The target was bacterial 2,3,4,5-tetrahydropyridine-2,6-dicarboxylate N-acetyltransferase.

Target sequence: MDIKERLARHLGKTPNISAAAFVAPNATVHGDVKLGALSSVWYGCVLRGDINTIEIGEGSNIQDLAMVHLADDYGVKVGNYTTIGHSAIIHACTIGDECLIGMGATILDGAVIGDHCIVGANALVTQRFVAPAGSMILGSPAKVVRPLKETELQGLRAWAEKYVEVAKAHAARLG

Starting minibinder sequence: SDELYQELLEELDEMVEEYYEIVAEFSASEGEEEEEYAEELDELYEEILETVAEYNAESDNPYTMADLLQHMYMS

Backbone model:
Amino acid sequence: MDIKERLARHLGKTPNISAAAFVAPNATVHGDVKLGALSSVWYGCVLRGDINTIEIGEGSNIQDLAMVHLADDYGVKVGNYTTIGHSAIIHACTIGDECLIGMGATILDGAVIGDHCIVGANALVTQRFVAPAGSMILGSPAKVVRPLKETELQGLRAWAEKYVEVAKAHAARLG
Amino acid sequence: SDELYQELLEELDEMVEEYYEIVAEFSASEGEEEEEYAEELDELYEEILETVAEYNAESDNPYTMADLLQHMYMS
């Protein structure tokens, strides 16, 4: 599929965002984007589904100034109840359920982050990096440090659920 | 109390600063050195958890895992 066919397939689509709890007024959400129930997209975000698909799962939050874009070979899929920290760059990758992506982290093309992972603040996850479920991922370039501890695993869902409540409050105030 | 909470925050700030200093060393290392830094990160994290647990044992306003994740990885 060449670039003209990709643009024809994806650029003209209306983002499917009605299930989200909150989409900030100044976020740019364009093209082939699907936002799951209770998801949120925060101030100044850019989600650009112009040549492939972006899928954000239920209860996930894309925090202020984060950027989500993709490539010919890789769309973006973010699972359920995953937190994408402020100013993160999510490019052409797959992130599982109940992850925490630290502020300022960059995740590059073809990377696969399994369920229940933590990516540290300002980490650089390089192309086609694969982390098994339950990994602590730190550094630039990023590496798997260890499995998550039970207390970390339990905290990931709670953090995302807190953001669902914050999202509802912002939606109600702006509504 | 406010004093206990402020003491916790001060301890955490110092420990988290050290944590990310070790992350930089870990990221720059290979082989056995990398494994040693990974172990140092794990040991420091356990100390962080112990510090939080000691505060929670004396406080009626617990510091949660969500608070810790915010302190370490978010704003």

All structures, and the effect of each replacement on binding, were computed predictions rather than measurements.

## Design 1

The L41F+L69V+Y73I variant was expected to bind far more weakly than the starting design. Originally, binder L41 in helix 2 lay against target V145. In helix 3, binder L69 touched target L100, while Y73 covered target L100, I118, G120 and M136. Shrinking both helix 3 side chains may have left this hydrophobic patch underfilled, but the variant could not be placed reliably on the target.

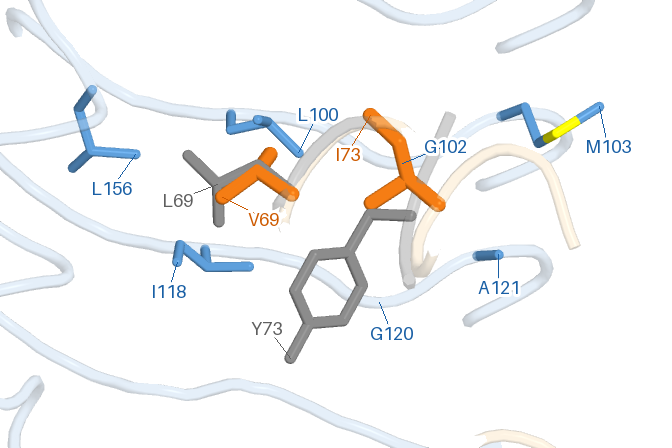
Y73I and L69V laid onto the starting pose, with old side chains gray, new ones orange and target residues, including L100 and I118, blue. Dashes in these pictures mark polar contacts in a single prediction; the text follows the consensus of the predictions, so the two can differ.

## Design 2

With Y45D+Q70I+Y73I, predicted binding went down from the starting level. Binder I73 still reached target L100 and I118 but lost G120, M136 and a backbone hydrogen bond to M103. Binder D45 formed salt bridges with target R146 and K149, giving up the tyrosine's hydrogen bond to E152, while binder D42 and E46 lost their bridges to target K149. The added acid thus seemed to compete with its neighbours. Binder I70, like the glutamine, touched target W159.

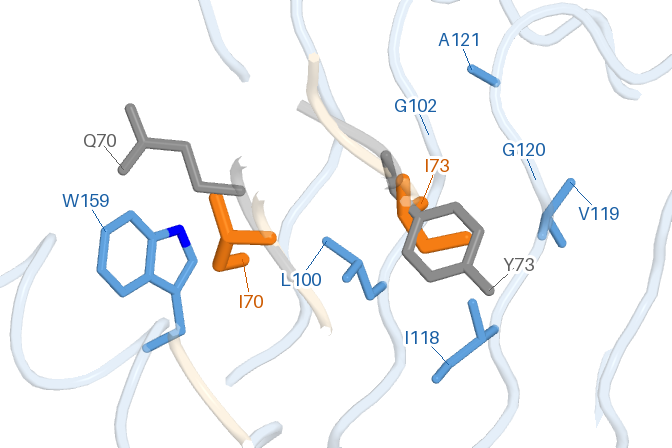
Y73I and Q70I near target L100, I118 and W159.

## Design 3

Introducing S29Q+Y45E+A66W into the starting design sharply lowered predicted binding. Binder Q29 kept the backbone hydrogen bond to target K143, and W66 extended the alanine's contact with target W159 to G155 and A158. Binder E45 left target E152 and paired with R146 and K149, while binder D42 and E46 each lost a salt bridge. Again, an acid at position 45 appeared merely to redistribute ion pairs, although the bulky tryptophan could also have contributed.

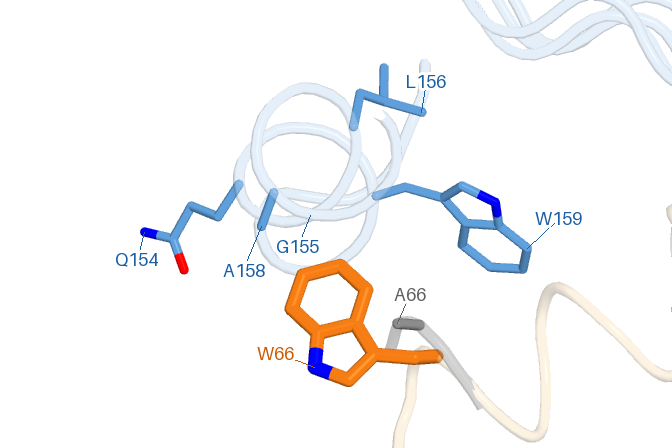
A66W beside target G155, A158 and W159.

## Design 4

Y20I+F26N+Y45R yielded a binder modelled to grip the target far less firmly than the starting design. Its position was too uncertain to assign contacts. The replacements removed aromatic rings that had rested on target A121 (binder Y20), K143 and V145 (binder F26), and K149 and E152 (binder Y45). The new arginine may also have been repelled by target R146 and K149.

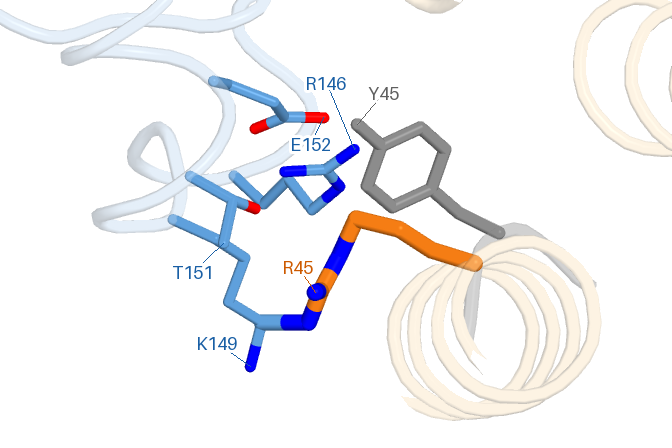
Y45R with target R146, K149 and E152.

## Design 5

The E46W+Y73R+S75D variant was expected to bind much more weakly than the starting design. No dependable arrangement of the complex emerged. Tryptophan could not reproduce the salt bridge from binder E46 to target K149, and arginine at position 73 would have brought a charge to the target's hydrophobic patch. Binder S75 had only grazed target M103.

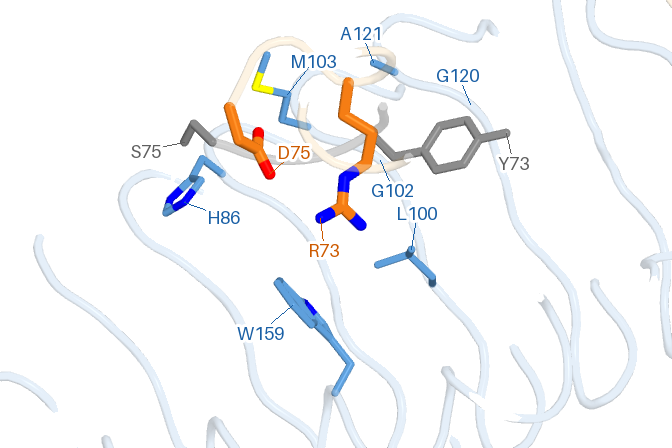
Y73R and S75D near target L100, M103 and A121.

## Design 6

For S27V+L69I+Y73L, computed binding fell steeply from the starting level. The new contacts were unresolved. Binder S27 had hydrogen-bonded to the backbone of target S140 and P141, which valine has no hydroxyl to do. Binder I69 and L73 remained hydrophobic but may have fitted the surface around target L100 less well.

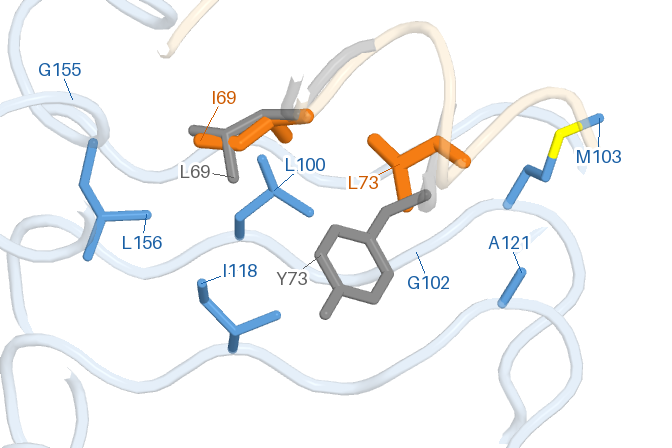
Y73L and L69I overlaid on the starting pose, with target L100, M103 and I118.

## Design 7

Introducing S29Y+Y45E+Y73T greatly reduced predicted binding, so the starting design remained the best design so far. The variant had no reliable placement. Threonine at binder position 73 was probably too small to span target L100, I118 and M136, and Y45E removed the ring that had lain against target K149 and E152.

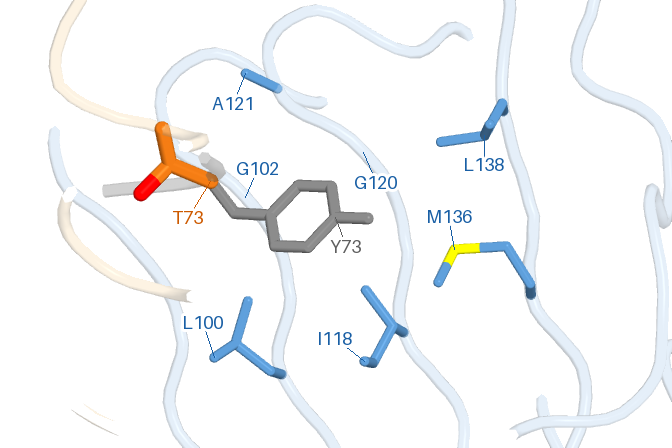
Y73T superimposed on the starting pose, with target L100, I118 and M136.

## Design 8

Y20Q+F26W+Q70Y produced a binder predicted to hold the target more firmly than the starting design. Binder W26 kept the phenylalanine's contacts with target K143 and V145 and added L138 and V144, suggesting that the larger ring covered these strands better. Binder Y70 remained against target W159, whereas Q20 lost target A121 and found no lasting partner. Elsewhere, binder L69 gained target I118, and Y73 gained target L138 and a backbone hydrogen bond with A121. No single replacement could be credited, and all three were carried forward.

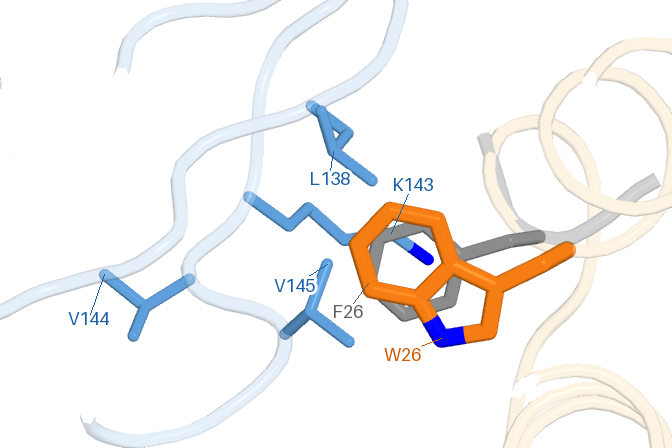
F26W with target L138, K143, V144 and V145.

## Design 9

The M74H variant was expected to bind more weakly than design 8, the best design so far. Binder M74 had nestled against target T83, L100, I101 and G102. Histidine kept only L100 of these, retained the backbone hydrogen bond with target M103 and added a hydrogen bond to target Q63. The polar contact apparently did not compensate for losing methionine's flexible, nonpolar fit.

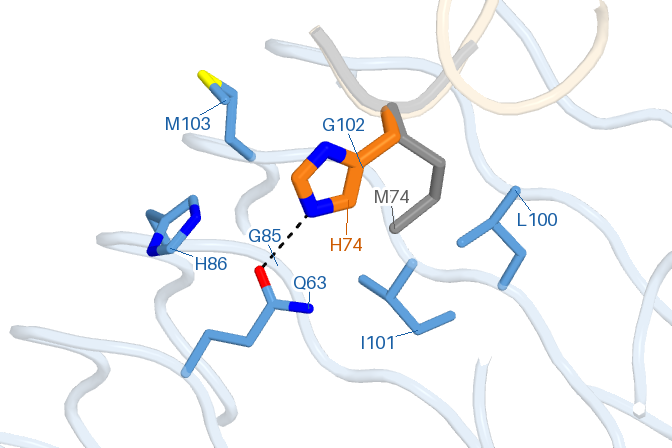
M74H among target Q63, L100, I101, G102 and M103.

## Design 10

With Y73F, predicted binding rose above that of design 8. Like the tyrosine, binder F73 lay on target I118, M136 and L138 and shared a backbone hydrogen bond with A121. In helix 2, binder Y45 gained contact with target R146, and binder L49 with target K149. The unchanged local contacts did not explain the gain, though removing a hydroxyl may have eased burial of the ring. Y73F was carried forward.

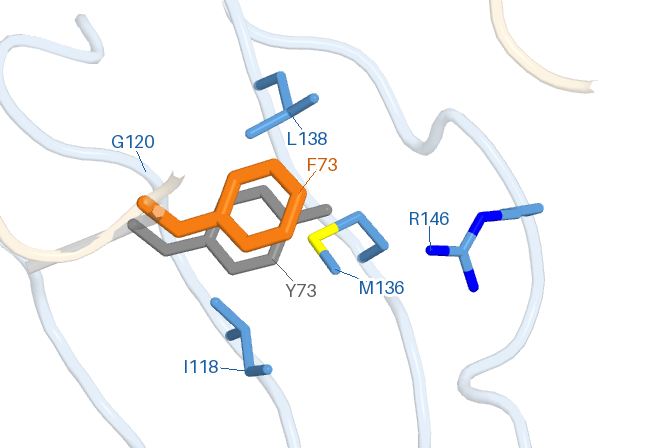
Y73F with target I118, M136, L138 and R146.

## Design 11

Introducing Y5E+M65D+Y70N into design 10 lowered modelled binding. Binder M65 had rested against target T151 and E152, and binder Y70 against target M103 and W159. Their shorter, polar successors only brushed T151 and W159, respectively, and binder Y19 and Y45 also lost packing. Reduced coverage of the target's helical surface was a plausible cause, since binder position 5 made no consistent contact before or after.

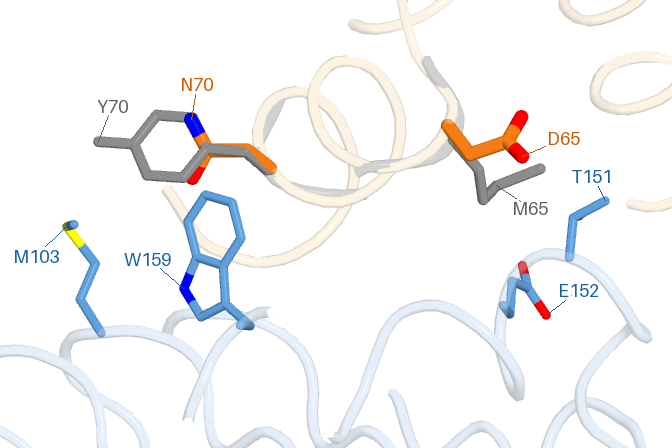
M65D and Y70N near target M103, T151, E152 and W159.

## Design 12

Y19N+L49I+F73V gave a binder with a far weaker predicted grip than design 10. Its new contacts could not be determined. Binder Y19 and F73 had both covered target L138, and binder L49 had touched target K149. Removing both rings probably stripped much of the hydrophobic packing from the target's strands.

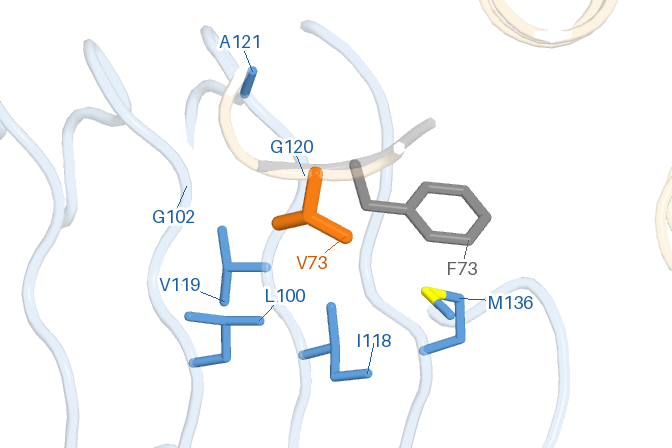
F73V beside target I118, A121 and M136.

## Design 13

The S29D+Y45F+F73Y variant was expected to bind far less tightly than design 10. Binder F45 retained target K149 but lost R146 and, lacking a hydroxyl, the hydrogen bond to E152. Binder D29 and S27 lost their backbone hydrogen bonds to target K143, and W26 slipped off target L138 and V144. Restoring binder Y73 added a hydrogen bond to target R146 but reversed a favorable replacement. The decline may therefore have had several sources.

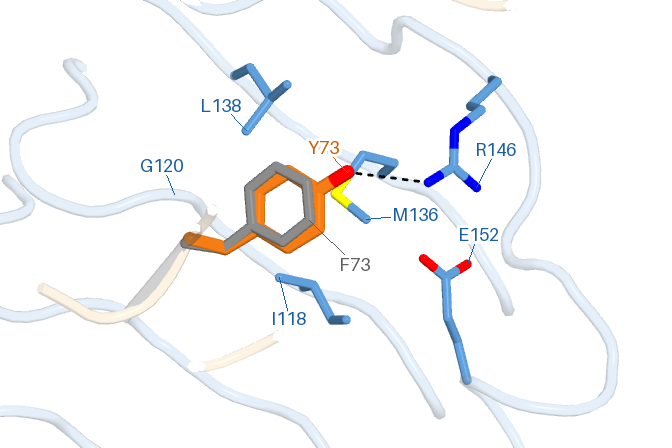
F73Y with target I118, M136, L138 and R146.

## Design 14

For S27A, computed binding dropped below that of design 10. The binder's serine had hydrogen-bonded to the backbone of target S140 and P141 and, through its own backbone, to target K143. Alanine made only glancing contact there, and binder Y45 and L49 lost the contacts gained in design 10. This isolated change suggested that the hydroxyl anchored helix 1 to the target loop.

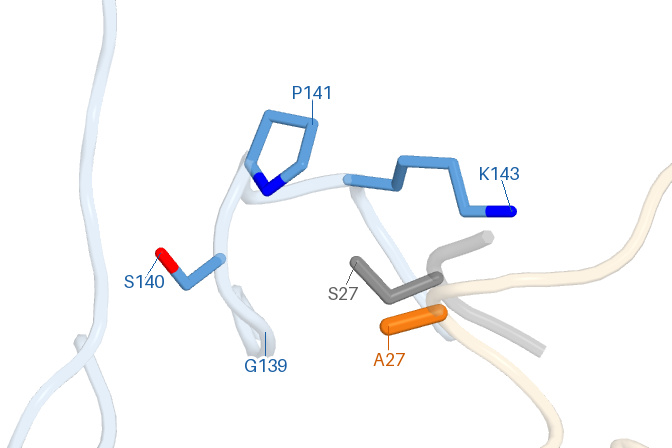
S27A beside target G139, S140, P141 and K143.

## Design 15

Introducing W26D+S29E+M65V into design 10 reduced predicted binding severely. Binder D26 formed a salt bridge with target K143 but gave up L138, V144 and V145. Binder E29 and S27 lost their backbone hydrogen bonds to target K143, while V65 preserved contact with target T151 and E152. An ion pair seemed a poor exchange for broad packing and backbone bonding.

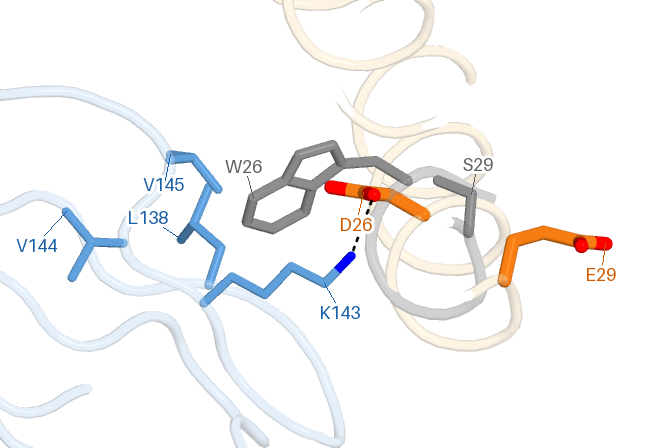
W26D and S29E with target L138, K143, V144 and V145.

## What the predictions favored

Design 10 was the best overall. It carried Y20Q+F26W+Q70Y+Y73F and was predicted to bind far better than the starting design, with a confidently modelled interface.

Final sequence: SDELYQELLEELDEMVEEYQEIVAEWSASEGEEEEEYAEELDELYEEILETVAEYNAESDNPYTMADLLYHMFMS

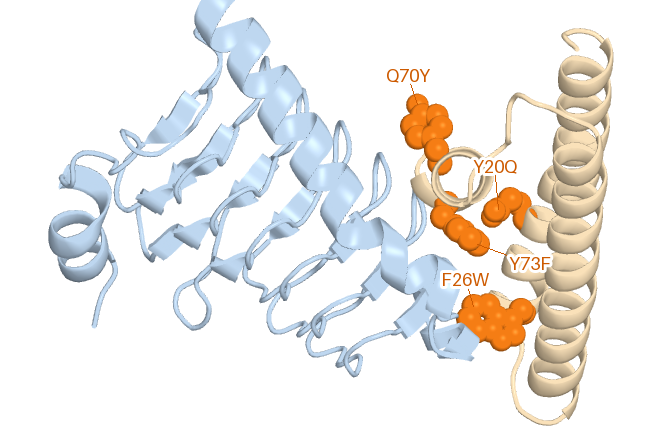
The final complex, with the target pale blue, the binder pale orange and the side chains changed from the start as orange spheres.

The predictions favored large nonpolar side chains over the target's strands. At binder position 73, phenylalanine outperformed tyrosine on target I118, M136 and L138, and at position 74 methionine outperformed histidine near target L100. Binder W26 over target L138 and V145, and Y70 against target W159, were supported only as part of a group.

Around this packing, the favored polar contacts were specific: the small hydroxyl side chain of binder S27 at the target's S140 and P141 loop, and backbone hydrogen bonds from binder positions 26, 27 and 29 to target K143. Binder Y45 offered both a ring for target K149 and a hydroxyl for target E152, while binder E34 and E46 paired with target K143 and K149.

The predictions argued against removing the S27 hydroxyl or making position 74 polar. Judging from combined replacements only, they also disfavored nonaromatic residues at binder positions 26 and 73, any tested substitute for Y45, acids at position 29, and short polar residues at positions 65 and 70. New salt bridges did not rescue designs that gave up existing packing and hydrogen bonds.